# Tuning a minibinder against a phage tail sheath protein

The target was a gpL-like phage tail sheath protein from Micrococcaceae, possibly a single domain of it.

Target sequence: MTEPGGFEQDGAALVDALNLTVLAVHGVSELFPPRSVAHSAADQLAAAIRGDEAPKLRTVLIEEYDGGVKVTARIGVEVAAKTPEVVTAVASAIRTFMASEIDEKVHCVASVQAVSIQ

Its binding site comprised an exposed strand edge and the helices beside it, addressed by a 73-residue minibinder.

Starting binder: HKHHNFVLFTIEESPKGTRSFTIMANSLELFFYLYLQVKELIKGQRYREDFKRLKGGIFEIRIRVKKKPKKKQ

The predicted pose of the binder on its target:
């Protein structure tokens, strides 16, 4: 029998471990503060351009829902790296981490966003 | 003259094997550059595209990649 997931009761440690996991992926230069996926992508982009965000920790966001969890990460990508490959690798790393460290029965959706403003 | 070019690139991946890419940019050059990279990444896979023009001169495309048919068990 598998215990209920520890992520409900120790979210800070889980988030710290996920942050390290994301930052370890080749091509990731940094984490940005997360945004809930409830906002449209256009609204997120407009807010980033305006600089209207309140200061927040540079960390992943874990959201629980009825069928599992969603992990959201906003990342910076190194100049020489190919963004689609990096974000895909980050998404895979998040899902692998959740399956191995928490419970492979937990349904995990990974949402990874790369941000570039020039 | 305070205009900045930007890109947001998102992947969403579910455990059932569906994968969704979203590209948003206010520059057609940046948009198309990333679009071609996604097309190379998913070469040979079935997918659907949904292109939109959003407010503020932003281009958006969503690319939903279908899981390949597979017999299991």
């Amino acid at each position: 029998m598998t215990e209920p997931g520890g992520f409900e009761q120790d979210g800070a440690a889980l988030v710290d471990a996920l942050n390290l996991t994301v930052l370890a992926v080749h091509g990731v230069s940094e984490l940005f503060p997360p945004r809930s996926v409830a906002h449209s992508a256009a609204d997120q982009l407009a807010a980033a351009i305006r600089g209207d965000e309140a200061p927040k920790l540079r960390t992943v966001l874990i959201e629980e829902y009825d069928g599992g969890v969603k992990v959201t990460a906003r990342i910076g990508v190194e100049v020489a790296a190919k963004t689609p490959e990096v974000v895909t690798a980050v998404a895979s790393a998040i899902r692998t981490f959740m399956a191995s460290e928490i419970d492979e029965k937990v349904h995990c959706v990974a949402s990874v966003q790369a941000v570039s403003i020039q | 003259h305070k205009h900045h070019n930007f890109v947001l690139f998102t992947i969403e991946e579910s455990p059932k094997g569906t994968r969704s890419f979203t590209i948003m940019a206010n520059s057609l050059e940046l948009f198309f550059y990333l679009y071609l990279q996604v097309k190379e990444l998913i070469k040979g896979q079935r997918y659907r595209e949904d292109f939109k023009r959003l407010k503020g001169g932003i281009f958006e495309i969503r690319i939903r990649v279908k899981k390949k048919p597979k017999k299991k068990q």

The binder's first strand paired with the target's backbone from Ala110 to Gln118, while its first helix rested against target Pro84. All structures and binding outcomes here were computed, not measured. Each candidate carried one substitution in the parent sequence, meaning the best design up to that point.

## 1. N5K

Binder Asn5, early in the first strand, hydrogen-bonded backbone to backbone with target Gln118. With lysine there, the candidate came out ahead in the prediction and became the parent sequence. The backbone bond persisted and binder Pro15 gained contact with target Cys108, but lysine's side chain found no partner that explained the benefit.

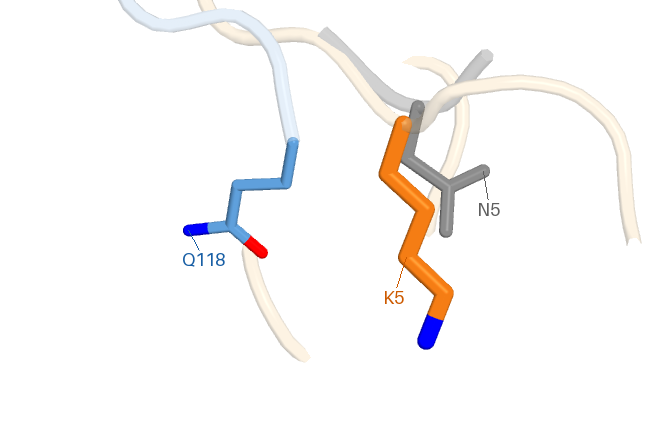
N5K near target Gln118, with the old side chain in gray, the new one in orange and target residues in blue. Throughout, dashed lines are the polar contacts of just the one model drawn; only those that persist from model to model count as bonds in the text.

## 2. F21Y

Phe21, on the binder's second strand, grazed target Thr88. Tyrosine was predicted to impair binding and was not kept. The contact remained marginal, so the added hydroxyl may have been unwelcome in nonpolar surroundings.

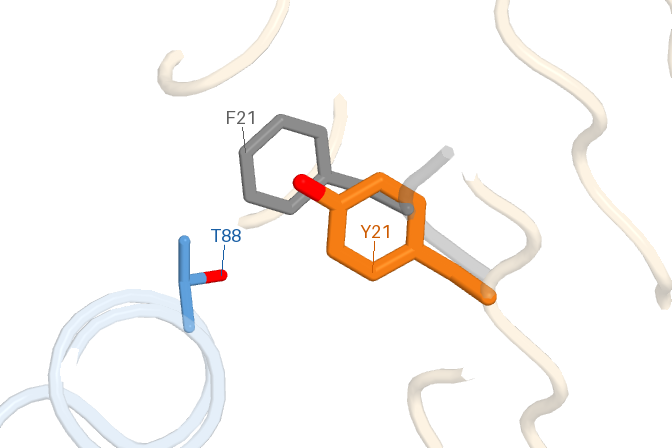
F21Y beside target Thr88.

## 3. I11A

In the pairing strand, binder Ile11 nestled against target Val87, Thr88 and Val112. The modelled interface deteriorated sharply with alanine. The backbone bond to Val112 survived, but the side-chain packing vanished, as did strand bonds to target Ser116 and Gln118. Isoleucine's bulk probably anchored the strand.

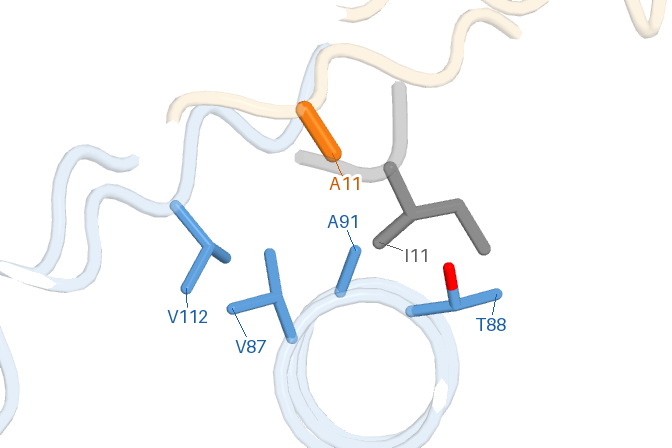
I11A with target Val87, Thr88, Ala91 and Val112.

## 4. E12Y

Its binder neighbour Glu12 formed a salt bridge with target Lys70 and lay against Val109. The tyrosine candidate fell far behind in the prediction. The ring met target Ser111 instead, and the strand bonds to Ser116 and Gln118 disappeared. Losing the charge pair was a likely cause.

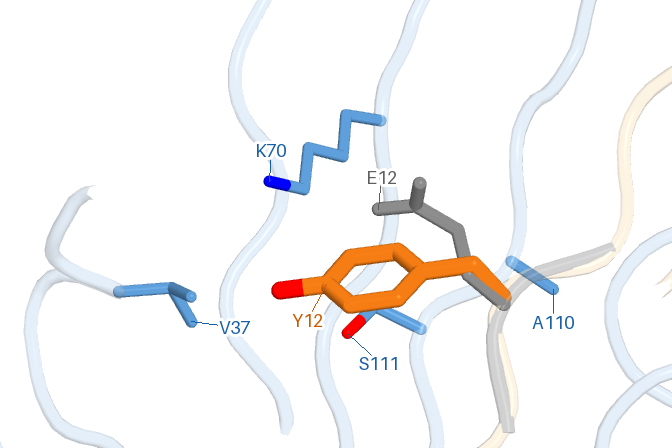
E12Y with target Val37, Lys70, Ala110 and Ser111, the old binder overlaid on the new pose.

## 5. L30G

Leu30, in the binder's first helix, lightly touched target Gln118. The predicted effect of glycine was negative. It made no lasting target contact, and binder Thr10 lost its packing against target Gln113. Glycine's flexibility may also have weakened the helix.

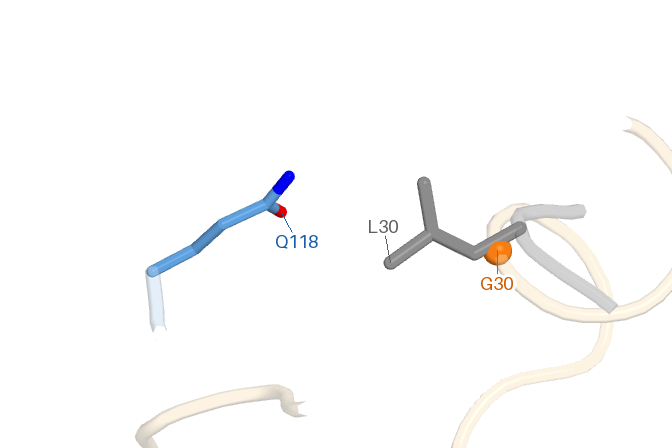
L30G near target Gln118.

## 6. F21K

Lysine was next substituted for binder Phe21, which had only brushed target Thr88. The candidate came out far behind in the prediction. It could not be placed reliably on the target, so its contacts were unknown. A charge may have disrupted packing that the ring supported.

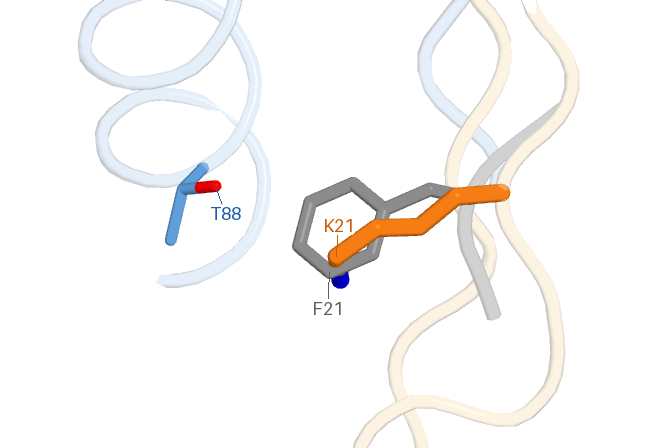
F21K near target Thr88.

## 7. E12L

Leucine replaced binder Glu12, the partner of target Lys70 and Val109. This was predicted to impair binding severely. Leucine kept the Val109 contact and added Ser111, yet the salt bridge and the strand bonds to Ser116 and Gln118 were lost. As with tyrosine, packing apparently could not replace the negative charge.

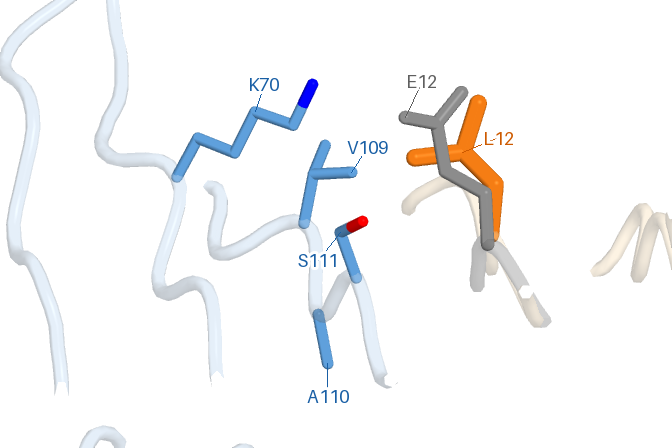
E12L with target Lys70, Val109, Ala110 and Ser111.

## 8. K5I

Binder Lys5, bonded through its backbone to target Gln118, was exchanged for isoleucine. The predicted effect was negative, so lysine stayed. The backbone bond held, and binder Glu13 even gained a salt bridge with target Arg95, leaving the decline unexplained by contacts.

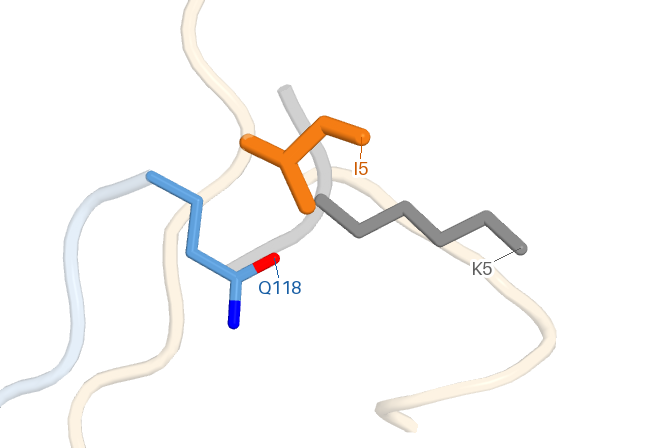
K5I beside target Gln118.

## 9. L34Q

Leu34, in the binder's first helix, pressed against target Pro84. With glutamine, the modelled interface improved greatly, and this candidate became the parent sequence. Gln34 only skimmed target Thr83 and Pro84, while binder Leu8 gained contact with target Ala41. A polar residue here may have let the binder settle more comfortably, although the contacts hardly explained so large a gain.

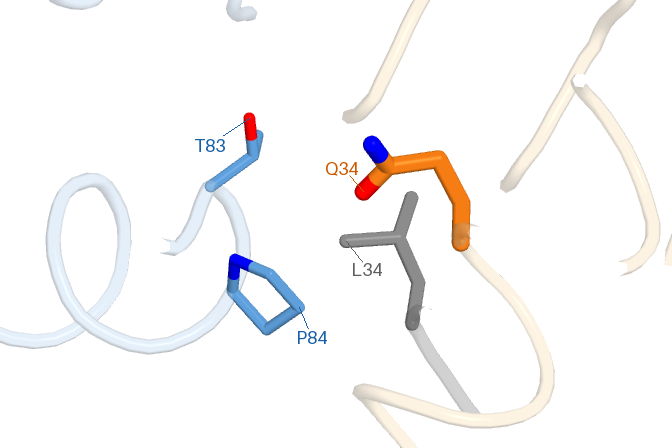
L34Q with target Thr83 and Pro84.

## 10. L8E

Leu8, on the binder's pairing strand, sat among target Ala41, Leu45, Gln113 and Val115. Glutamate had a strongly negative predicted effect. It formed salt bridges with target Arg35 and Arg74 but retained only Val115 of the former partners, and binder Thr10 lost its hydrogen bond to Gln113. The new charge pairs probably could not repay the lost hydrophobic packing.

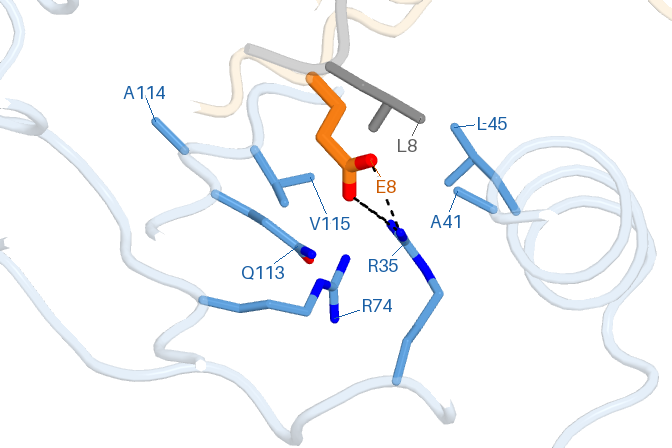
L8E with target Arg35, Ala41, Leu45, Arg74, Gln113, Ala114 and Val115.

## 11. F9M

Next along that strand, binder Phe9 contacted target Thr83, Pro84 and Val87, with a backbone bond to Ala114. Methionine was predicted to improve binding and was carried into the parent sequence. It preserved all these contacts, while binder Phe6 gained target Ile117 and binder Phe21 reached Pro84. The slimmer, flexible chain may have allowed a closer fit.

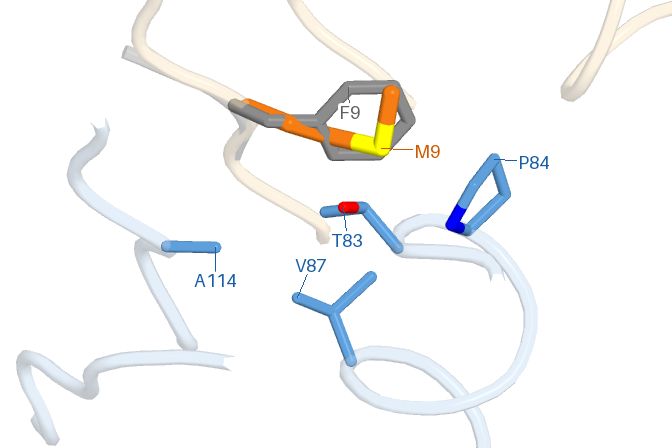
F9M with target Thr83, Pro84, Val87 and Ala114.

## 12. M24P

Met24, on the binder's second strand, made glancing contact with target Ala42. The proline candidate came out behind in the prediction. Pro24 had no stable target contact, the bond to target Gln118 shifted from binder Lys5 to His4, and the bond to target Ser116 was lost. Proline lacks a backbone NH and may have distorted the binder's sheet.

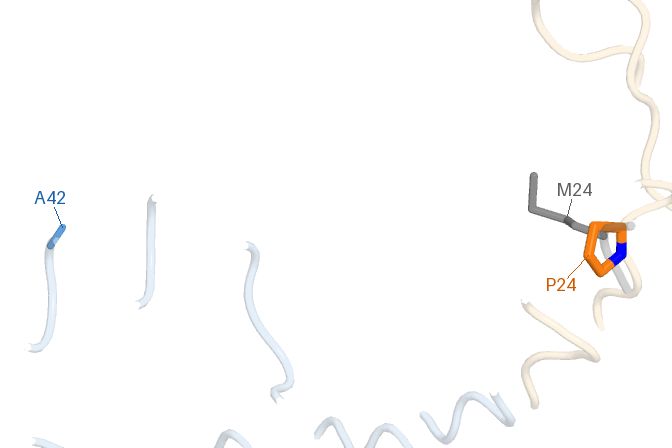
M24P near target Ala42.

## 13. L41F

Binder Leu41, in the first helix, leaned on target Pro84. Phenylalanine left predicted binding essentially unchanged, and leucine was retained. The ring additionally reached target Glu85 and Thr88, but binder Met9 lost target Val87 and binder Pro15 lost Cys108. Gains and losses may have cancelled.

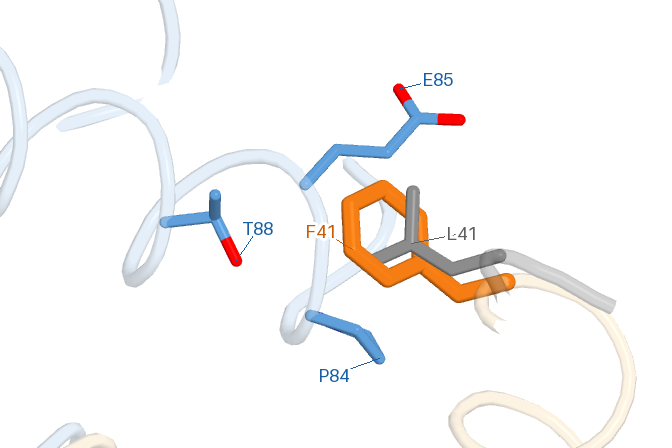
L41F with target Pro84, Glu85 and Thr88.

## 14. S14D

Ser14, ending the binder's first strand, lay at the fringe of target Arg95, Cys108 and Val109. Aspartate came out about level in the prediction and was not adopted. Its contacts were equally faint, with no salt bridge to Arg95, suggesting that a nearby opposite charge was not enough.

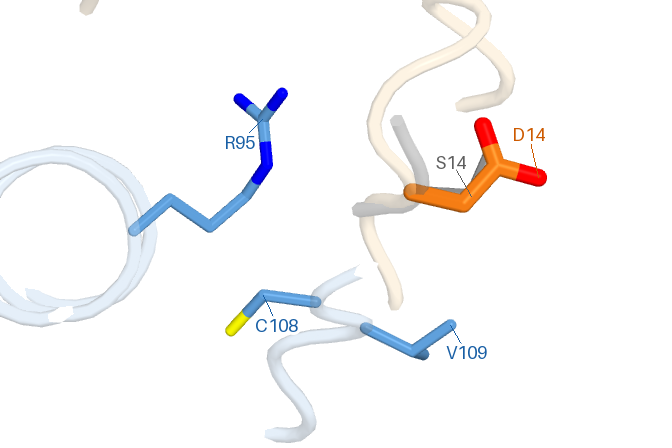
S14D with target Arg95, Cys108 and Val109.

## 15. F21H

Binder Phe21, by now resting against target Pro84, was changed to histidine. The modelled interface deteriorated drastically, and no dependable binding arrangement emerged. Tyrosine, lysine and histidine were all more polar than phenylalanine, suggesting that this position needed a nonpolar side chain.

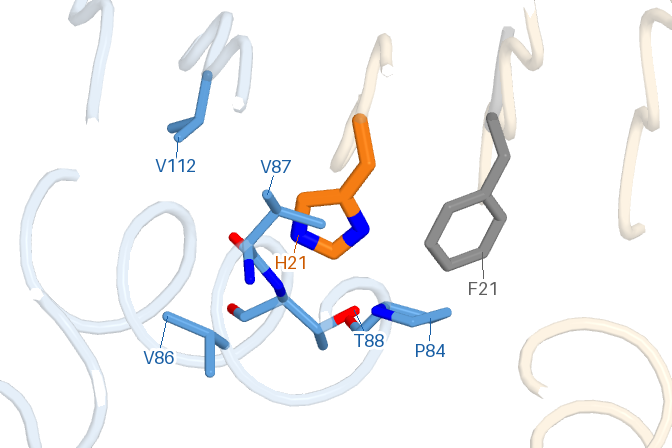
F21H with target Pro84, Val86, Val87, Thr88 and Val112, the variant overlaid on the earlier design's pose.

## 16. I58L

Ile58, on the binder's fourth strand, just reached target Ala42. The predicted effect of leucine was neutral, so the parent sequence stood. Leucine made the same slight contact, as might be expected of a similar side chain at the periphery.

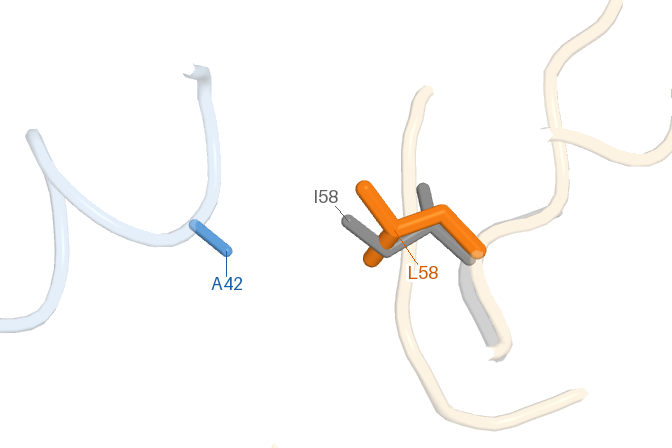
I58L near target Ala42.

## 17. T10I

Thr10, midway along the binder's pairing strand, both hydrogen-bonded to and lay against target Gln113. Isoleucine was predicted to impair binding and was set aside. It kept the packing but lost the hydrogen bond, which pointed to threonine's hydroxyl as the useful feature.

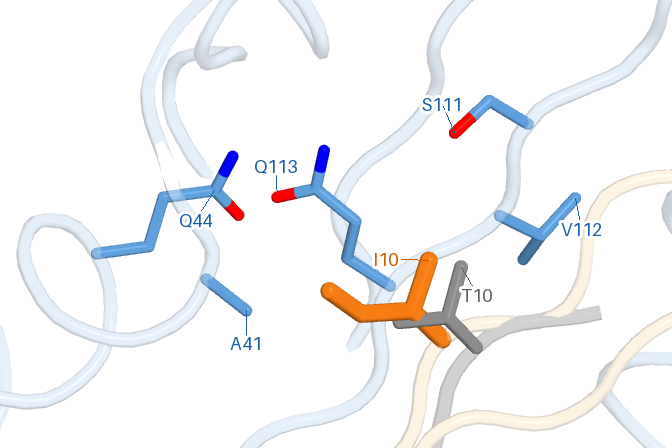
T10I with target Ala41, Gln44, Ser111, Val112 and Gln113.

## The resulting design

The best design combined N5K, L34Q and F9M. Its interface was modelled with confidence, and it came out far ahead of the starting binder in the prediction.

Final binder: HKHHKFVLMTIEESPKGTRSFTIMANSLELFFYQYLQVKELIKGQRYREDFKRLKGGIFEIRIRVKKKPKKKQ

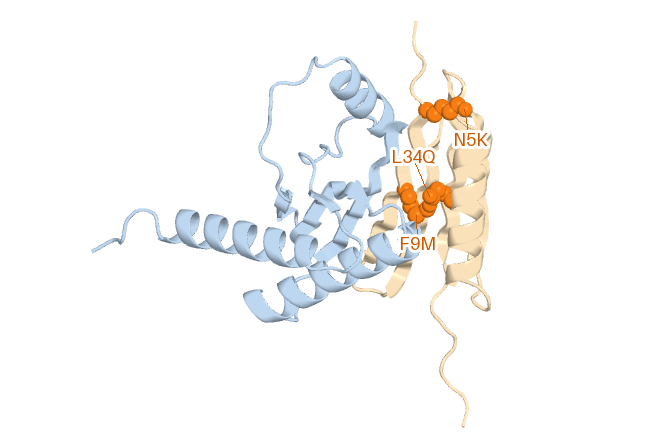
The final complex, with the target in pale blue, the binder in pale orange and side chains differing from the start as orange spheres.

## What the target wanted from a binder

The predictions favored a binder strand paired with the target's backbone from Ala110 to Gln118, held by hydrophobic side chains. Binder Leu8 covered target Ala41, Leu45 and Val115, Ile11 met Val87 and Val112, and methionine outperformed phenylalanine at position 9 beside Pro84. Specific polar partners also mattered: binder Glu12 for target Lys70, and binder Thr10 for target Gln113.

Around these, the predictions preferred binder Phe21 near target Pro84, glutamine over leucine at position 34, and lysine at position 5, the last two for unclear reasons. The substitutions at binder positions 14, 41 and 58 made little difference. The changes to avoid were shrinking Ile11, putting a negative charge at position 8, removing the polar groups at 10 and 12, adding polarity at 21, and placing proline at 24 or glycine at 30.